Designing a nanobody against ribosomal protein uL29

The starting nanobody rests against a helical face of uL29, a protein of the large ribosomal subunit, here from Terrabacteria group bacterium ANGP1. Structures and effects on binding are a prediction model's presumably reasonable estimates, and none is measured.

Target: MSAGDLRELGMSDLAKRLEEAREELFNLRLQRASGKLLNPARVVLVRRTVARLLTVLRERAAGTAEPAGGRP

Starting design: EVQLVESGGGLVQAGGSLRLSCAASGFTVSSNIMTWYRQAPGKEREWVAAIGTGGNTYYADSVKGRFTISRDNSKNTVYLQMNSLKPEDTAVYYCNVLIIYSDTDYDTYWGQGTQVTVSS

Folding the sequences together gives this model.
């Protein structure tokens, strides 16, 4: 999901997606430590999602970005 | 050490009001994203309201117009004013902070919660 797509989400959805991404990263790290990690590329994708979420959250919390989608 | 301590919960009749407090230490409330969540028995934790670093406030649809999030920076405390309470607002209410250090580095912390019970 792109940063542009994330900017269309409300604060509750952004917070939920960040929590989900954090949980997925935790589980992926456990899989790697136990030698059971099946898809290492997934770690990279989830880390990128976290970075995009943090960027949008920081902007919105400071009041420098609005939810996109203006109008309907 | 980061700590969040919720207080102000209790038993109230439907239609009543309560004000919850979240006293924070180890970080500055005005520099971080502060959020109230709640969790009813047998349900997933639900996002309720948030206040950003710029003072912008956000609410779940189920509480808009009834709940108000605010903060007092001199006391490093966040509040949740809950008016027109309904039995479905019954839950343990948790204070949460999201501290963002960089594009890839953040922490979250939770308080222990305060019980709110709304009787019909």
């Amino acid at each position: 999901m792109s940063a542009g797509d994330l900017r269309e989400l409300g604060m509750s959805d952004l917070a939920k997606r960040l929590e989900e991404a954090r949980e997925e990263l935790f589980n992926l790290r456990l899989q790697r430590a136990s030698g059971k990690l099946l898809n290492p590329a997934r770690v990279v994708l989830v880390r990128r999602t976290v970075a995009r979420l943090l960027t949008v959250l920081r902007e919105r919390a400071a009041g420098t970005a609005e939810p996109a989608g203006g109008r309907p | 050490e980061v700590q969040l301590v919720e207080s102000g919960g209790g038993l109230v009749q439907a239609g009543g009001s309560l004000r919850l407090s979240c006293a924070a230490s180890g970080f500055t409330v005005s520099s971080n994203i502060m959020t109230w969540y709640r969790q009813a028995p047998g349900k997933e934790r639900e996002w309720v309201a948030a206040i950003g670093t710029g003072g912008n406030t956000y609410y779940a649809d189920s509480v808009k117009g009834r709940f108000t999030i605010s903060r007092d920076n001199s006391k490093n405390t966040v509040y949740l004013q809950m008016n027109s309470l309904k039995p479905e607002d019954t839950a343990v209410y948790y204070c949460n902070v999201l501290i963002i250090y960089s594009d890839t580095d953040y922490d979250t912390y939770w308080g222990q919660g305060t019980q709110v019970t709304v009787s019909s």

Residues are numbered sequentially along each chain, without an antibody numbering scheme. The binder's CDR3 covers the target's L18, R22, V50, L54 and R58. Its CDR2 forms hydrogen bonds with the backbone of target R60 and A61, near a helix end. I33 in CDR1 lies against target L57 and A61, and framework W47 against target M11 and S12. Each variant is made from the running best, initially this design, and compared with it.

Problem: What does D103K in CDR3 do?

Solution: It is predicted to boost binding and becomes the running best. The aspartate forms a salt bridge with target R58, whereas the lysine only grazes target A51 and L54. Binder N56 also loses its hydrogen bond to the target's R60 backbone. These contacts do not explain the gain, but the salt bridge is evidently dispensable.

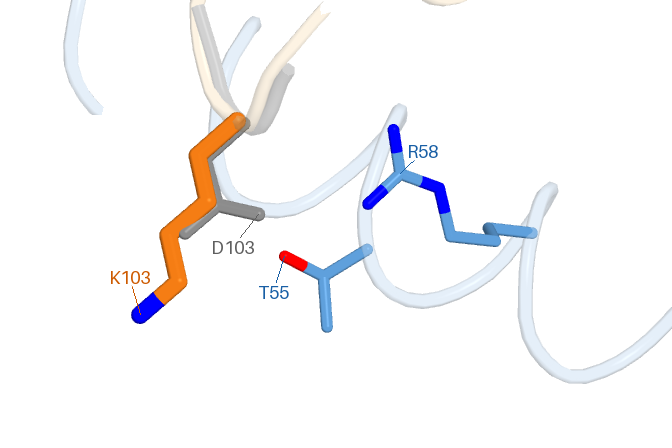
D103K near target T55 and R58, with the old side chain gray, the new one orange and target residues blue. These views use one predicted model apiece and draw its polar contacts as dashes; some don't hold up in repeat predictions, and the text doesn't count them.

Problem: How does N56Y+I100L, spanning CDR2 and CDR3, fare?

Solution: It comes out far behind in the prediction and is dropped. The asparagine skims target residues R60 to G63, while the tyrosine lies against target G63 and E66. At binder position 100, leucine keeps target R58 but loses L54, and binder S102 gains a backbone hydrogen bond to that arginine. Losing nonpolar contact may matter, though neither change is tested alone.

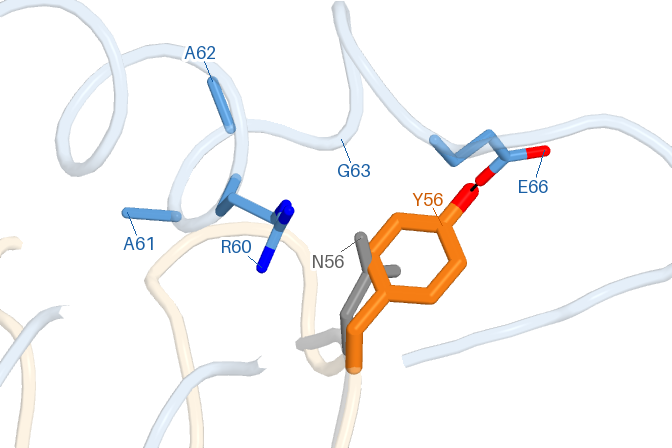
N56Y beside target R60, A61, A62, G63 and E66.

Problem: What follows from T53V+K103G, in CDR2 and CDR3?

Solution: The pair is predicted to bind worse and is set aside. Valine keeps threonine's backbone hydrogen bond with target A61 and adds packing there. Glycine, like lysine, only brushes target A51 and L54. Binder N56 regains its bond to target R60, and binder T104 settles against target V50 and A51. The added contacts leave the loss unexplained.

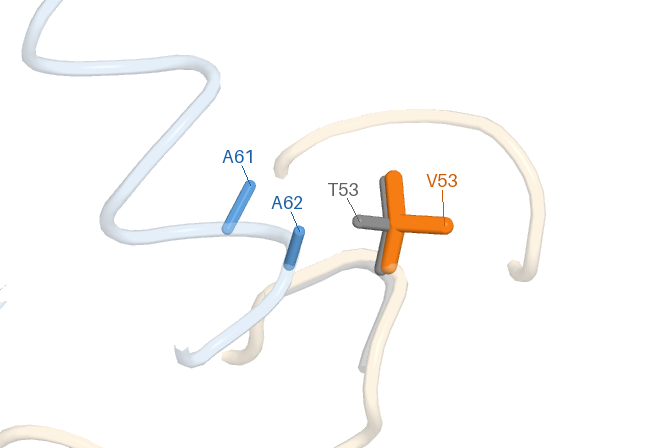
T53V beside target A61 and A62.

Problem: What happens with L98P at the base of CDR3?

Solution: The result is a large predicted loss, so leucine stays. It makes a hydrophobic contact with target L18, while with proline the model cannot place the binder reliably. Proline is shorter and lacks a backbone NH, so it may disturb both that contact and the strand supporting the loop.

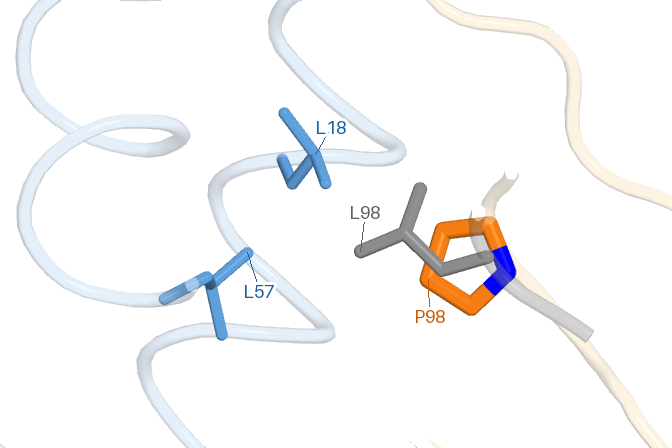
L98P near target L18 and L57.

Problem: What is the effect of G52P in CDR2?

Solution: G52P is predicted to diminish binding sharply and is discarded. Glycine lightly touches target A61, and the proline variant has no dependable docked structure. A rigid ring could distort the turn where binder T53 and G54 meet the target's backbone.

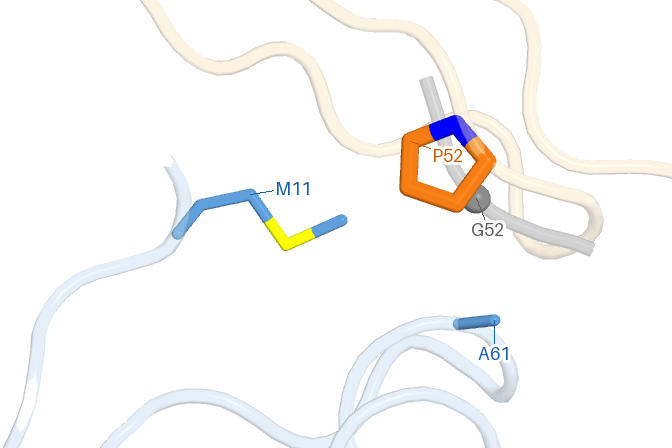
G52P near target M11 and A61.

Problem: And G52E at the same position?

Solution: It too is predicted to bind far worse, and glycine remains. The light touch on target A61 again gives way to an uncertain placement. Since a flexible, charged side chain fares as poorly as a ring, lack of room is a plausible shared cause.

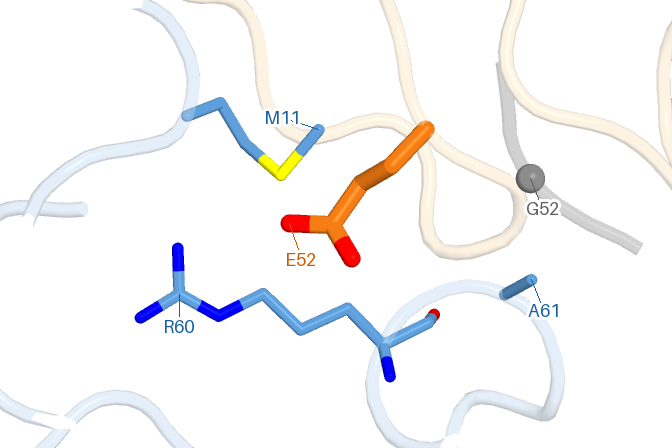
G52E near target M11, R60 and A61.

Problem: How does T108W in CDR3 compare?

Solution: It falls far behind in the prediction and is not kept. Threonine forms a hydrogen bond with target R22, but with tryptophan no trustworthy binding arrangement emerges. The bulky ring removes the hydroxyl and may crowd the target's helix.

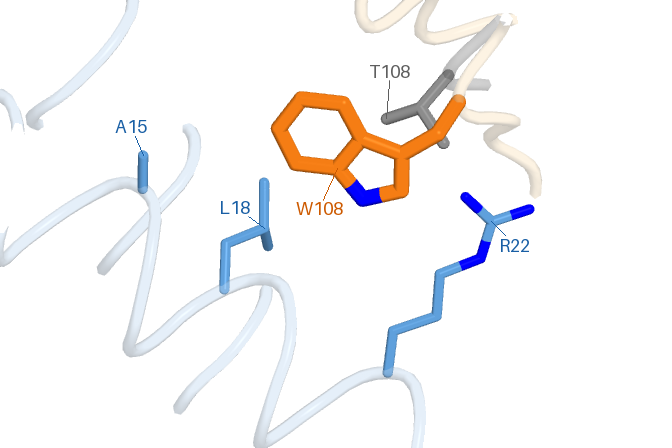
T108W, laid onto the earlier design's pose, near target A15, L18 and R22.

Problem: What comes of S102G+Y106F, both in CDR3?

Solution: This variant comes out ahead in the prediction and is the new running best. Glycine grazes target L54 and R58 as serine does. Phenylalanine keeps tyrosine's packing against target L18, R22, V50 and L54, and binder T104 now rests on target A51. A ring without a hydroxyl may suit this largely nonpolar patch, or glycine may let the loop settle, but the credit cannot be divided.

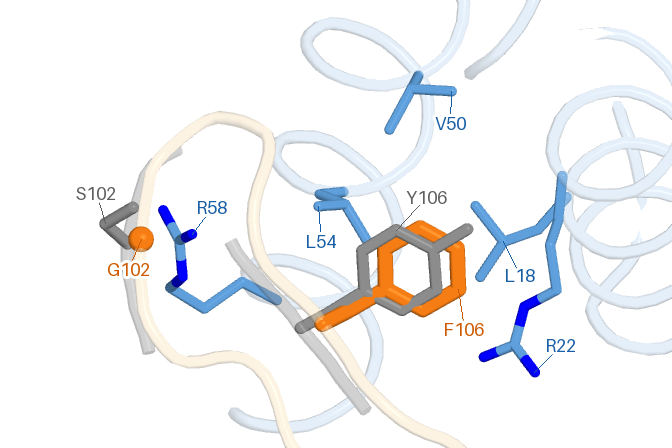
S102G+Y106F with target L18, R22, V50, L54 and R58.

Problem: What does Y58F in CDR2 do?

Solution: It brings a predicted gain and is carried forward into the running best. Both rings lie against target M11 and R60, but only tyrosine forms a hydrogen bond with that arginine's backbone. The ring's packing seems to be what counts, and the bond may not repay the cost of taking the hydroxyl out of water.

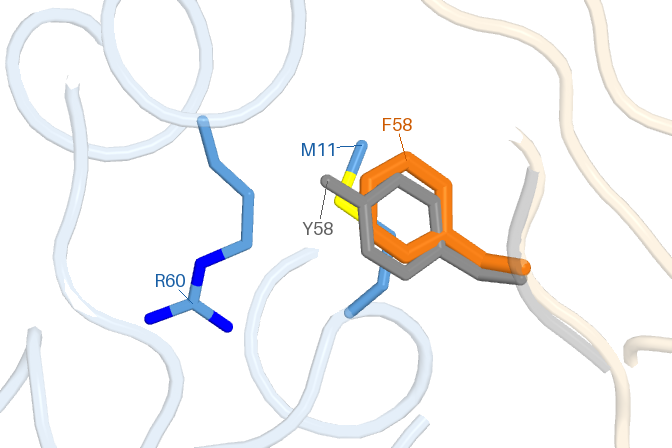
Y58F beside target M11 and R60.

Problem: What about G54V in the CDR2 turn?

Solution: Predicted binding is about the same, so the running best stands. Glycine's backbone hydrogen bond with target A61 gives way to valine's packing on target A62. The two may roughly offset each other.

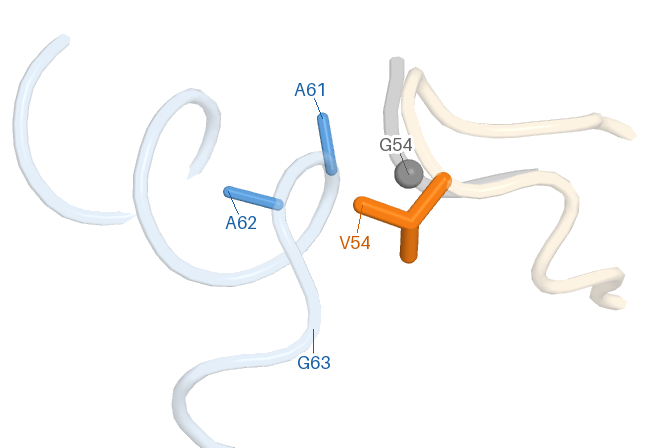
G54V beside target A61, A62 and G63.

Problem: How does G52D in CDR2 turn out?

Solution: It is predicted to bind much worse and is rejected. Aspartate presses on target A61, which glycine only brushes. Meanwhile binder I33 loses its packing on that alanine, and binder T53 its hydrogen bonds to it. A side chain here seems to push the loop off the helix end, which could also account for the proline and glutamate results.

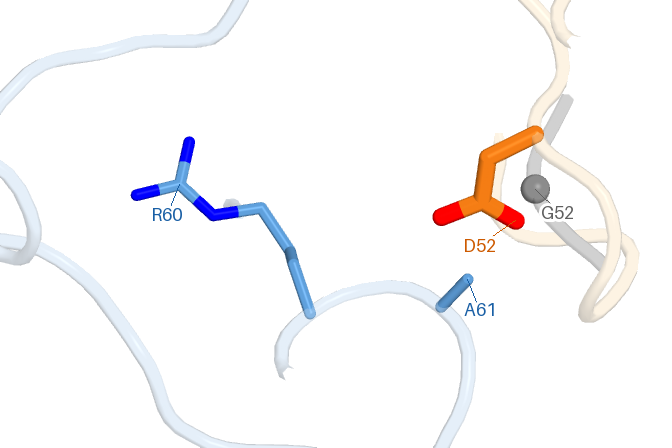
G52D beside target R60 and A61.

Problem: What results from G54P+T104S, in CDR2 and CDR3?

Solution: The pair is a predicted loss and is not adopted. Proline trades glycine's backbone bond with target A61 for packing on A62. Serine keeps threonine's contact with target A51 and adds a hydrogen bond to target R47. Valine makes the same trade at binder position 54 without apparent cost, so proline's rigidity or the serine may be responsible.

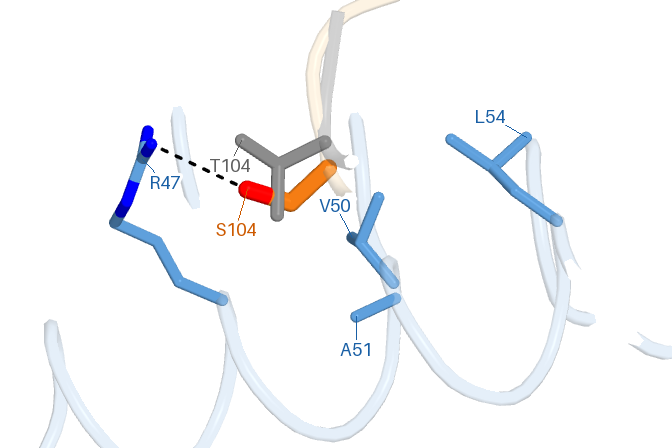
T104S near target R47, V50, A51 and L54.

Problem: What does T104I in CDR3 do?

Solution: It draws level in the prediction, and threonine is retained. Both branched side chains rest on target A51. The extra hydrophobic bulk finds no new partner, and the hydroxyl appears unnecessary.

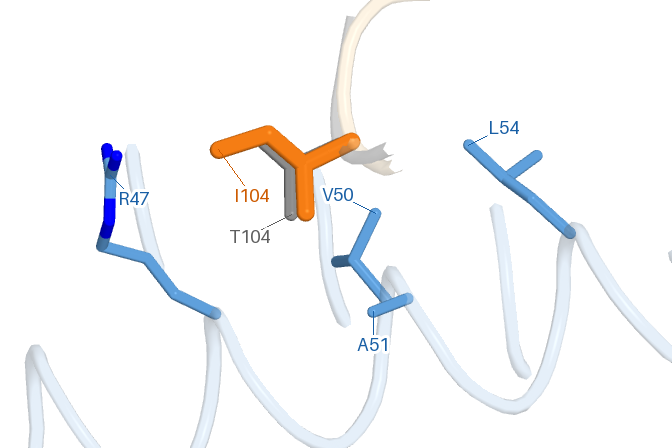
T104I near target R47, V50, A51 and L54.

Problem: How does K103R in CDR3 compare?

Solution: Predicted binding hardly moves, so lysine stays. In the running best it now packs against target A51, and arginine does likewise. Either long, positively charged side chain seems able to supply that contact.

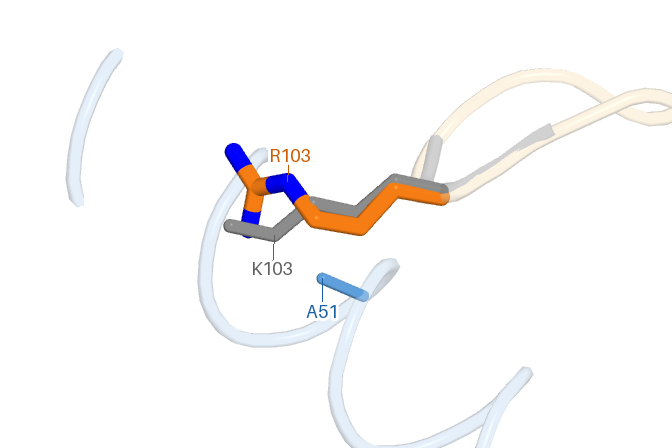
K103R beside target A51.

Problem: What is the effect of Y59K in CDR2?

Solution: The prediction is essentially unchanged, as is the running best. Tyrosine just reaches target P72, in the tail, while lysine has no lasting contact with the target. That glancing touch probably contributes little.

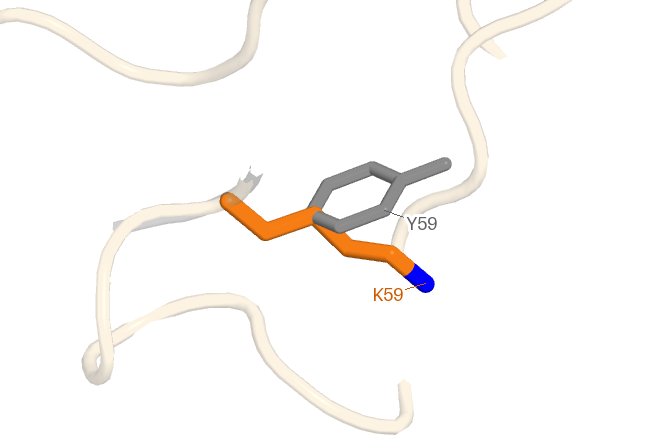
Y59K, with no target residue close enough to be drawn.

Problem: What happens with N56G+F58Y, both in CDR2?

Solution: The variant is predicted to diminish binding and is left behind. Glycine gives up asparagine's hydrogen bond to the target's R60 backbone, present in the running best, and merely skims target A65. Tyrosine keeps the ring's packing on target M11 and R60 and restores its own bond to that backbone. Undoing the favorable Y58F probably contributes, while the share of N56G is unknown.

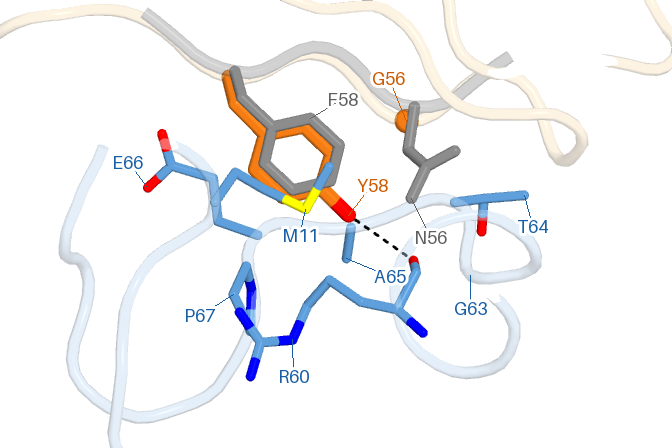
N56G+F58Y with target M11, R60 and G63 through P67.

Problem: How does T53V+L98I, in CDR2 and CDR3, fare?

Solution: It trails far behind in the prediction and is dropped. Valine keeps the backbone-to-backbone bond with target A61 but cannot make threonine's side-chain bond to it. Isoleucine touches target L18 as leucine does, yet binder T108 loses its bond to target R22. Either lost bond could matter, and neither change is isolated.

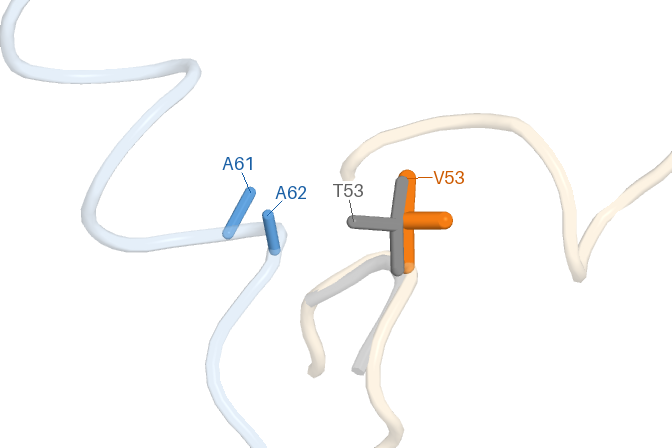
T53V near target A61 and A62.

Problem: What does Y59L in CDR2 do?

Solution: It makes no clear difference to predicted binding, and tyrosine is kept. The faint contact with target P72 disappears, and leucine finds no steady replacement. As with lysine, this suggests a position outside the working interface.

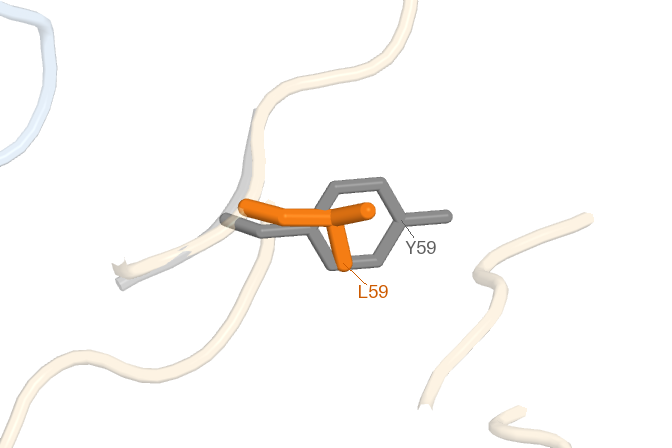
Y59L, with no target residue near enough to be shown.

The best design overall is Y58F+S102G+D103K+Y106F. It is predicted to bind far better than the start, with a confidently modelled interface that also includes a salt bridge from framework R45 to target E19.

Final design: EVQLVESGGGLVQAGGSLRLSCAASGFTVSSNIMTWYRQAPGKEREWVAAIGTGGNTFYADSVKGRFTISRDNSKNTVYLQMNSLKPEDTAVYYCNVLIIYGKTDFDTYWGQGTQVTVSS

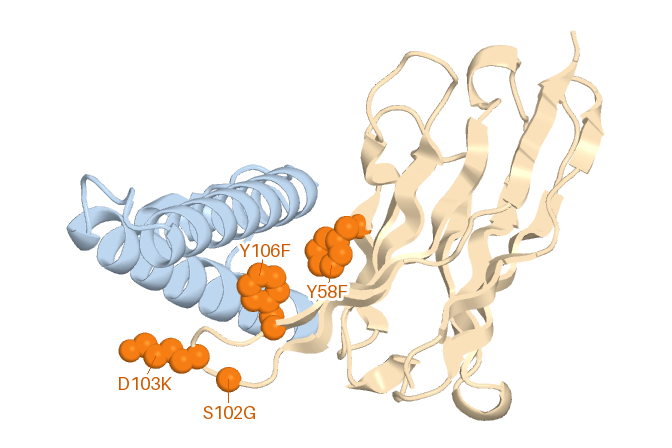
The final complex, with the target pale blue, the binder pale orange and side chains that differ from the start as orange spheres.

The predictions favor a binder that covers this target's nonpolar patches with closely fitting side chains. Binder F58 lies on target M11 and R60, F106 on target L18, R22, V50 and L54, L98 on target L18, and I100 on target L54 and R58. Binder I33 and W47 complete the cover around target M11, though neither is varied. Phenylalanine is preferred to tyrosine at binder position 58, while F106 is supported only together with G102.

Among polar contacts, the predictions favor keeping binder T53 and N56 against the backbone of the target's helix end, although both are changed only in pairs, and a small hydroxyl-bearing residue at 108 facing target R22. Binder position 52 appears to need glycine, and 103 does better with lysine or arginine than with aspartate. There is latitude at 59, for valine at 54 and for isoleucine at 104.

The changes to avoid, by these predictions, are a side chain at binder position 52, proline at 98 and tryptophan at 108. A salt bridge or hydrogen bond is not worth keeping for its own sake, since both D103K and Y58F give one up and are predicted to bind better.